A phenylalanine on the face of a helix, flanked by methionines and leucines and ringed by charged side chains, marks the binding site on this bacterial histidine kinase. The binder is a 66-residue minibinder that meets the site with two helices. Every structure and every effect on binding described here comes from computation, and none has been measured.

Target sequence: MSHLKSLIRKAEVITLPPTASVVEAGKKMTEHNIGSIVVMEGKQLAGIFTERDLLNRVVSPGLDPQKITLAQVMSKNVRTVSVNDSVEAVFNKMQETKCRHIPVVEDSKIVGVVTMRSILEWLTDQMKEENLFLKNYIQS

Starting binder sequence: SRLRRYMELLARMAKYLIEDAENGDAEDREFMRIALETMRSFLRALGIDDPDEPLATFEEAIEEIQ

Predicted starting complex, target first:
């Protein structure tokens, strides 16, 4: 099993069109307990919109989330990674692009989103399995 | 080894989150705390005393192990 495949949820990717409102995006994030929405125009990746984008581009400037569309506030020119990329290669890309959420592609389809948090959680789990150190760490 | 590569990646991520603190949120700071404590645990297992700056000491220890 590739490293990145083990990080990807098996369930469908949660997406919205660019014409969707920020409120719709917030509801999807809450409903599915996710921190980003992949913005799709048909089968084409148009952008990504994160909880941080909601804070910085909508709430902080005082914009009305019912009136603002994803097209207006989403990140464009989204970089992607392959399911076959190593976790380290994905972190390198996050560092280069200053992004913490990157869509994952398999067979020309978006199959998930990898995040800085998901990589950190994966590393912690791998190190726990390798050395059984987690019990000592948690209790100290 | 695999453990070494995991430790190196964890240290790089921690350093990135510290340097990108203005863009971080409260949950990122909590995960940073956990990552730093995880690194301290590994430094102790390697025989390195409780360092004042675990990230810098961890990077030095990795270089010395080569």
């Amino acid at each position: 099993m590739s490293h990145l495949k083990s990080l990807i949820r098996k369930a469908e990717v949660i997406t919205l069109p660019p014409t969707a409102s920020v409120v719709e995006a917030g509801k999807k994030m809450t409903e599915h307990n996710i921190g980003s929405i992949v913005v799709m125009e048909g089968k084409q990746l148009a952008g990504i919109f994160t909880e941080r984008d909601l804070l910085n581009r909508v709430v902080s400037p005082g914009l009305d989330p019912q009136k603002i569309t994803l097209a207006q506030v989403m990140s464009k020119n989204v970089r992607t990674v392959s399911v076959n990329d190593s976790v380290e290669a994905v972190f390198n890309k996050m560092q280069e692009t200053k992004c913490r959420h990157i869509p994952v592609v398999e067979d020309s389809k978006i199959v998930g989103v990898v995040t800085m948090r998901s990589i950190l959680e994966w590393l912690t789990d791998q190190m726990k399995e390798e050395n059984l150190f987690l019990k000592n760490y948690i209790q100290s | 080894s695999r453990l070494r590569r995991y430790m190196e990646l964890l240290a790089r991520m921690a350093k990135y989150l510290i340097e990108d603190a203005e863009n971080g949120d409260a949950e990122d700071r909590e995960f940073m705390r956990i990552a730093l404590e995880t690194m301290r645990s590994f430094l102790r297992a390697l025989g390195i005393d409780d360092p004042d700056e675990p990230l810098a000491t961890f990077e030095e220890a990795i270089e010395e192990i080569q």

The starting design is the first baseline, and all changes are made in the binder. The first, F42I, replaces a phenylalanine in helix 2 that rests against target N131. Predicted affinity rises sharply. The isoleucine keeps that contact and adds target M127, while binder T38 gains K128 and binder R2 loses its salt bridge to E130. A compact, branched side chain probably fits against this target helix better than a ring does. This design becomes the baseline.

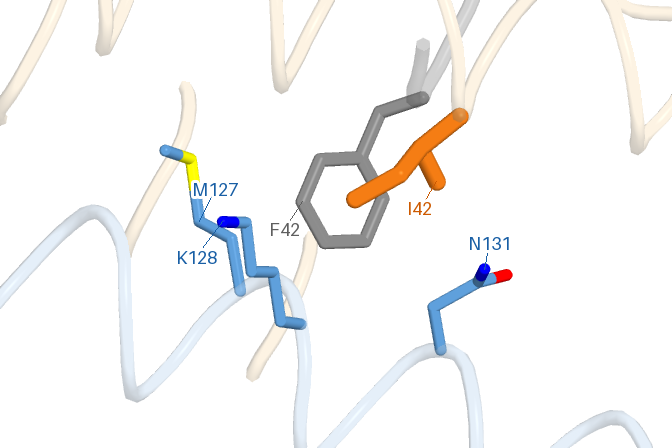
F42I beside target M127, K128 and N131, with the old binder laid onto the new pose; in the close-ups the old side chain is gray, the new one orange and the target's residues blue. These views use one predicted model apiece and draw its polar contacts as dashes; the text counts only contacts that most of the models share.

R2K alters the start of helix 1, where the arginine lies against target E130. Computed binding is essentially unchanged. Lysine makes the same contact, so either long, positive side chain seems to serve, and the baseline keeps arginine.

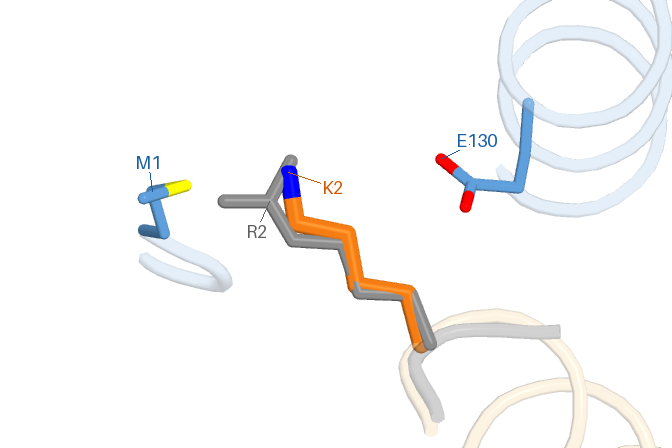
R2K with target M1 and E130.

Farther along helix 1, R12 leans on target F91 and hydrogen-bonds to N92 and Q95. With R12F, predicted affinity falls. The new ring touches F91 and Q95 but cannot form those hydrogen bonds, and binder L9 loses contact with F91. A rigid ring may suit this partly polar edge poorly and disturb the neighboring packing. The change is dropped.

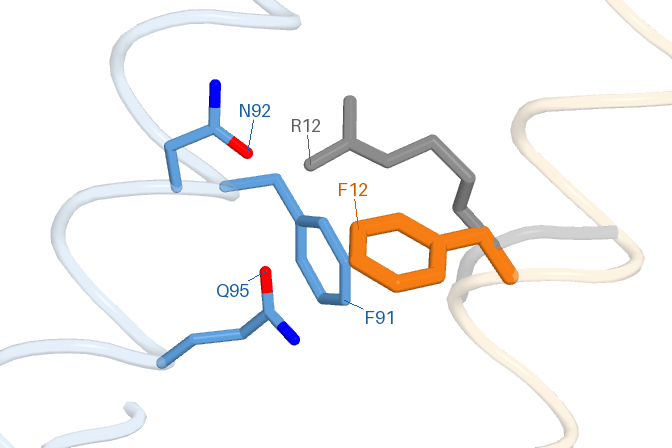
R12F with target F91, N92 and Q95.

R12Q puts glutamine in place of the same arginine and its contacts with F91, N92 and Q95. Computed binding holds steady. Glutamine only grazes F91 and lacks the hydrogen bonds, while binder N23 picks up target R52. Those bonds therefore appear dispensable, and their loss alone is unlikely to explain the phenylalanine result. R12 stays.

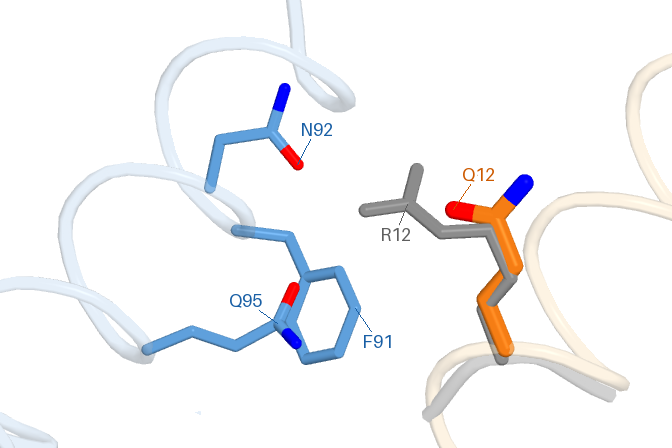
R12Q with target F91, N92 and Q95.

The next design, L9V, shortens a helix 1 leucine that sits against target E88, F91 and L123. Computed binding goes down. Valine still meets E88 and L123 but no longer reaches F91, and binder Y6 loses its hydrogen bond to Q126. Although binder R12 gains a salt bridge to E88, the lost packing on the aromatic ring seems to matter more. Leucine is retained.

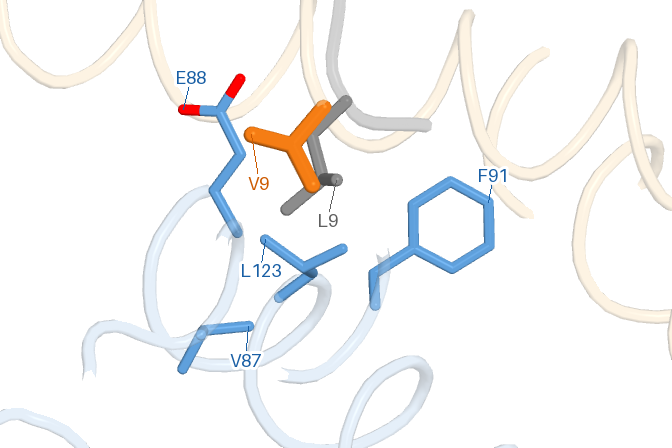
L9V with target V87, E88, F91 and L123.

I42V trims one carbon from the isoleucine that contacts target M127 and N131. Predicted affinity stays about level. Valine keeps both contacts, which suggests that a modest, branched, nonpolar side chain is sufficient here. The baseline keeps I42.

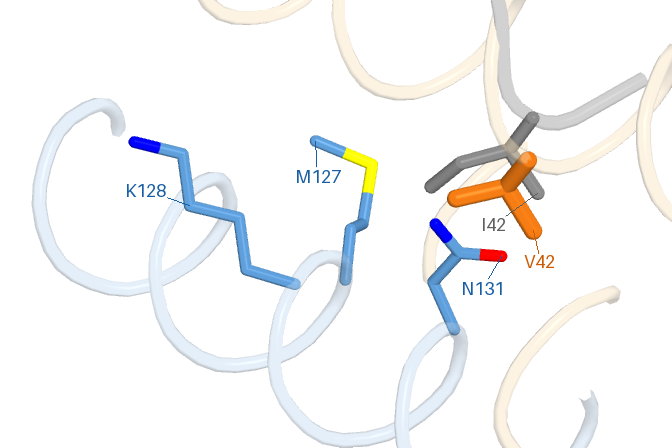
I42V with target M127, K128 and N131.

In helix 1, Y6 lies across target W122, L123, Q126 and M127 and hydrogen-bonds to Q126. The change Y6L brings a fall in predicted affinity. Leucine touches the same residues but cannot make the hydrogen bond, and binder R2 now bonds to Q126 and pairs with E130. These new links apparently do not make up for the tyrosine's broad ring and polar tip, and the change is set aside.

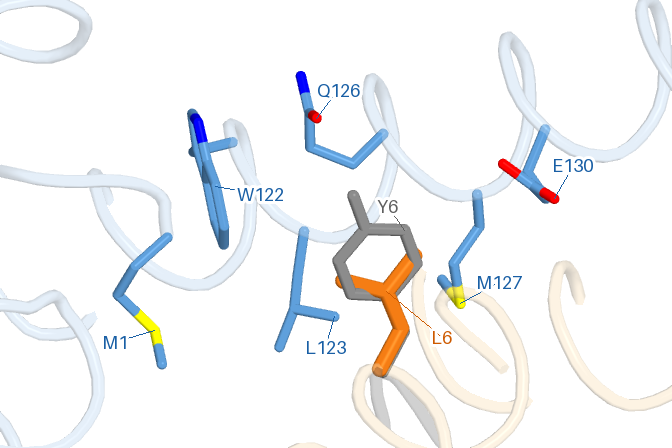
Y6L with target M1, W122, L123, Q126, M127 and E130.

M32I replaces a helix 2 methionine that touches target L120. Computed binding goes down steeply. Isoleucine still meets L120, but binder E27 and D28 lose their packing against R117 and M116, respectively. Branching close to the backbone may displace this end of the helix, where flexible methionine fits more easily, though the contacts do not clearly account for so large an effect. M32 remains.

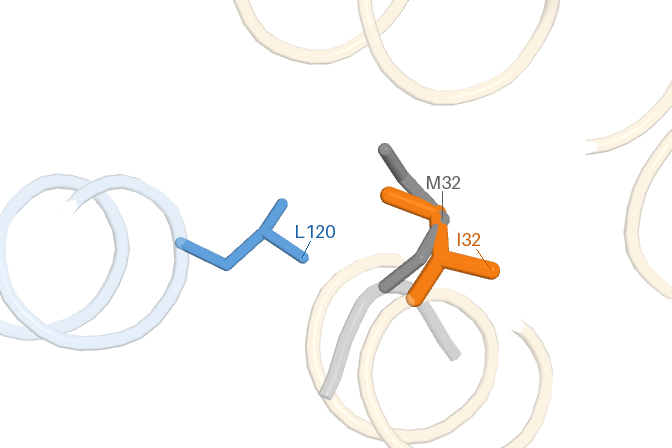
M32I with target L120.

Near the end of helix 1, D20 forms a salt bridge with R100 in a target loop. When D20P is introduced, predicted affinity falls. Proline makes no stable contact with the target, and binder D25 pairs with R100 instead. The substitute bridge may be less well placed, or proline, which lacks a backbone NH, may distort the helix. Aspartate is kept.

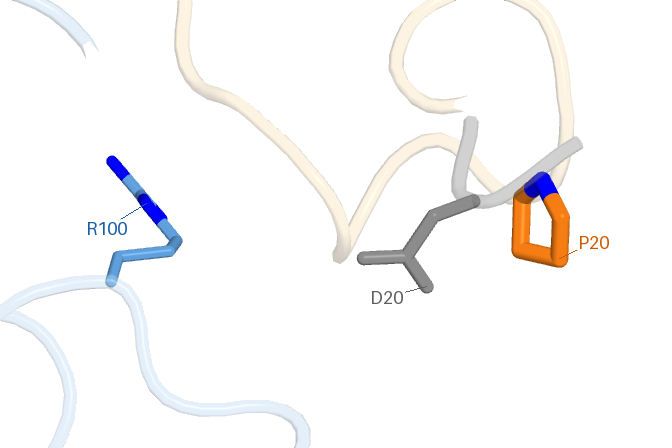
D20P with target R100.

F31Y adds a hydroxyl to the helix 2 ring that rests on target R117, L120 and E121. There is little change in computed binding. Tyrosine preserves the packing and adds hydrogen bonds to R117 and E121. Such bonds between charged surface residues and a hydroxyl probably just replace bonds to water, and the baseline stays as it is.

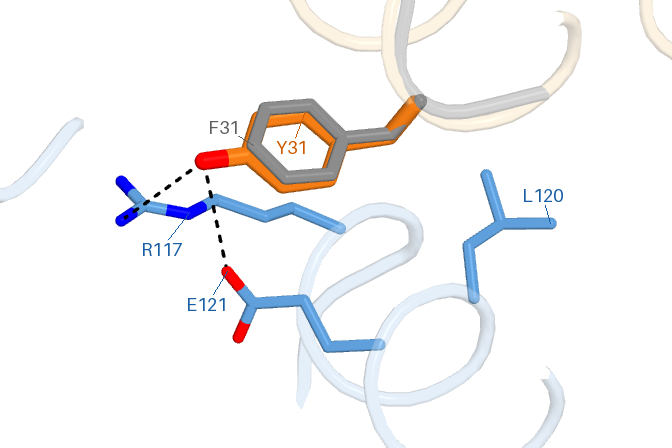
F31Y with target R117, L120 and E121.

L10V shortens a helix 1 leucine in contact with target L123 and M127. Predicted affinity rises. Valine keeps both partners, and salt bridges form from binder R2 to E130 and from R12 to E88, while Y6 loses M127. The smaller side chain may let the helix settle more comfortably, but the same bridges also appear in designs that fare worse, so they are not a sufficient explanation. The baseline now carries F42I and L10V.

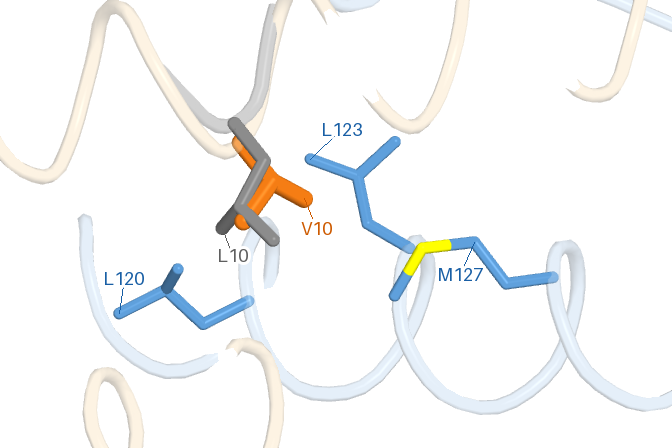
L10V with target L120, L123 and M127.

A35, in the middle of helix 2, makes only glancing contact with target L120, T124 and M127. With A35K, computed binding goes down markedly. Lysine brushes L120, E121 and T124 without forming a salt bridge, while binder V10 loses M127 and R2 loses E130. A long, charged side chain probably finds too little room here and shifts the binder. The change is discarded.

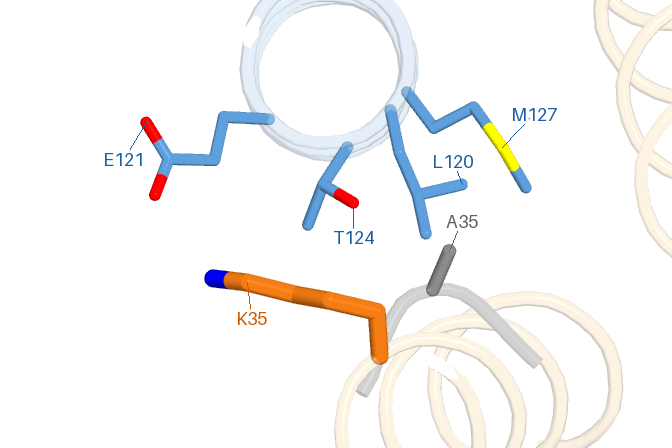
A35K with target L120, E121, T124 and M127.

Y6F removes the hydroxyl from the tyrosine, which in this baseline lies against target W122, L123 and Q126. Predicted affinity falls a long way. The phenylalanine leaves W122 and touches M127, and neighboring binder residues lose contacts: R2 with E130, L3 with M127 and L9 with L123. Since both replacements lack the hydroxyl, it may help position this end of the helix. The hydrogen bond to Q126 is not evident in this baseline, however, so the reason is uncertain. Y6 stays.

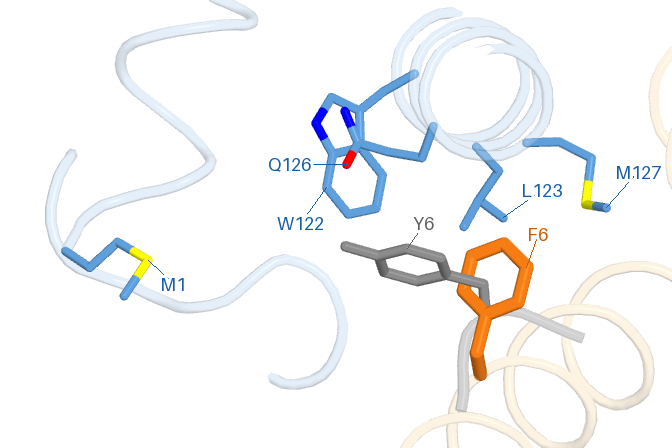
Y6F with target M1, W122, L123, Q126 and M127.

In helix 2, T38 meets target T124, M127 and K128, and T38I makes it larger and nonpolar. Computed binding goes down. Isoleucine keeps T124 and M127 but loses K128, and farther away binder D20 loses a backbone hydrogen bond with R100. A small polar side chain seems better matched to this partly polar patch, and threonine is retained.

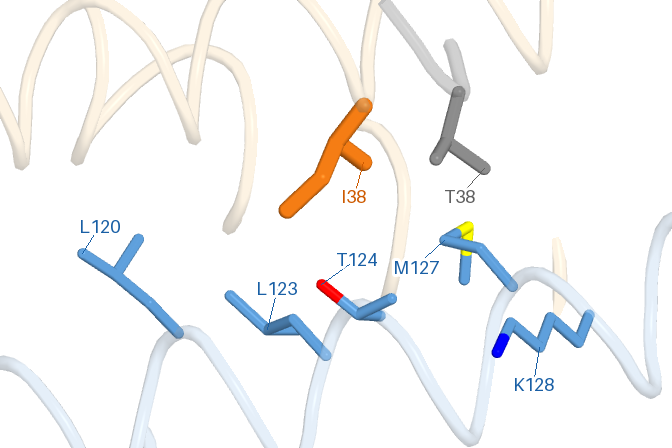
T38I with target L120, L123, T124, M127 and K128.

L9F places a ring where leucine fits among target E88, F91 and L123. A large fall in predicted affinity follows. No reliable bound arrangement emerges, so the new contacts cannot be described. Crowding is a plausible cause and, taken with the valine result, suggests a space sized for leucine. The baseline is unchanged.

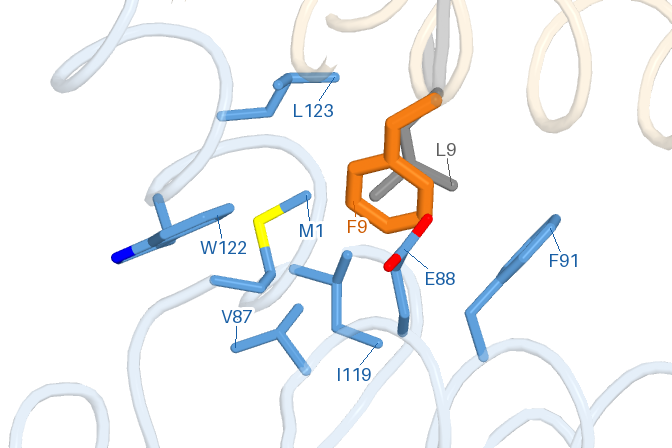
L9F with target M1, V87, E88, F91, I119, W122 and L123.

E27S replaces a glutamate at the start of helix 2 that lies along target R117 and forms a salt bridge with it. Computed binding hardly moves. Serine only skims R117, so this peripheral charge pair probably contributes little. E27 is kept.

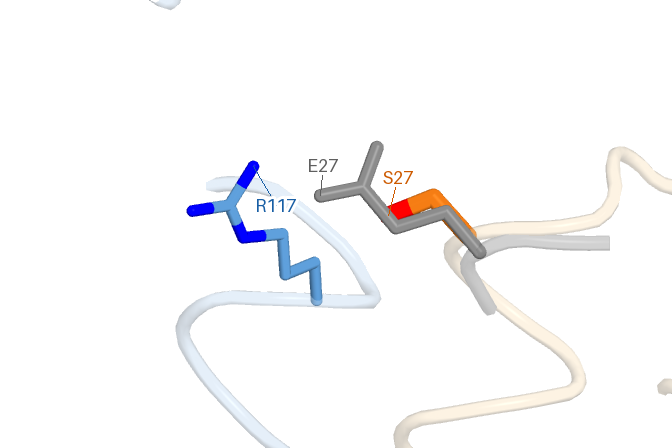
E27S with target R117.

A35L puts a larger nonpolar side chain on the alanine that grazes target L120, T124 and M127. Predicted affinity falls sharply. Leucine packs against L123 and T124, but binder R2 loses its packing on E130, and L3 loses both M127 and E130. Because lysine and leucine are both poorly tolerated, size rather than charge is the likely problem. The change is not adopted.

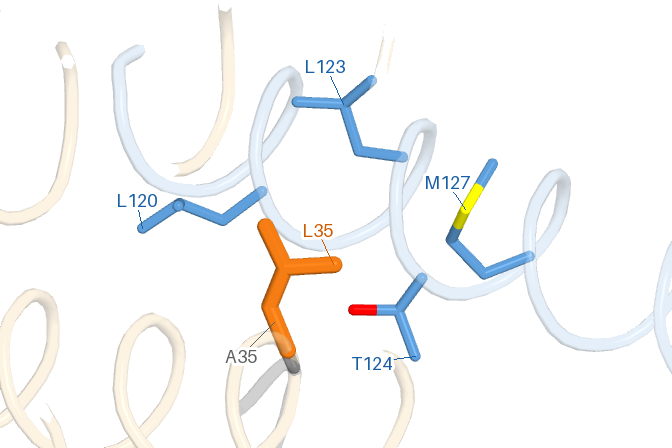
A35L with target L120, L123, T124 and M127.

The best design overall carries F42I and L10V. Its predicted affinity is far higher than that of the starting design, and its interface is modelled with confidence.

Final binder sequence: SRLRRYMELVARMAKYLIEDAENGDAEDREFMRIALETMRSILRALGIDDPDEPLATFEEAIEEIQ

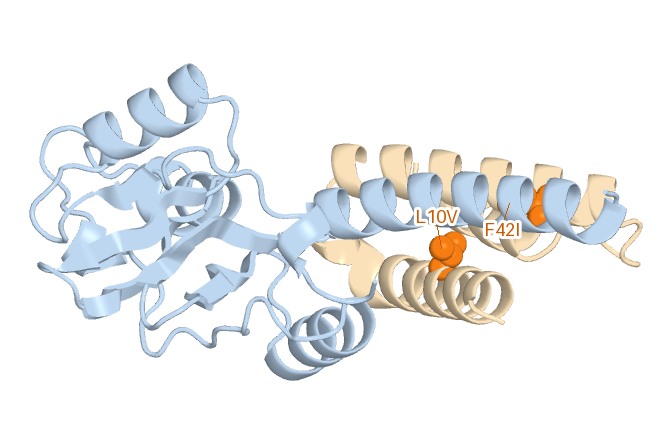
The whole final complex, with the target pale blue, the binder pale orange and the side chains that differ from the start shown as orange spheres.

The predictions favor a binder that covers the target's nonpolar strip of F91, M116, I119, L120, L123 and M127 with side chains of closely matched size. In helix 1, they prefer tyrosine at position 6 against W122 and Q126, leucine at 9 reaching F91, and valine at 10 against L123 and M127. Binder M13 and Y16 also cover the strip, although neither is varied here. In helix 2, they prefer methionine at 32, alanine at 35, threonine at 38, and isoleucine or valine at 42, with either phenylalanine or tyrosine at 31.

At the rim, the predictions favor keeping aspartate at binder position 20 opposite target R100, while lysine at 2, glutamine at 12 and serine at 27 are tolerated. They argue against phenylalanine at 6, 9, 12 or 42, leucine at 6, valine at 9, proline at 20, isoleucine at 32 or 38, and bulk at 35. On this target, computed binding appears to depend more on fit than on added hydrogen bonds or added hydrophobic bulk.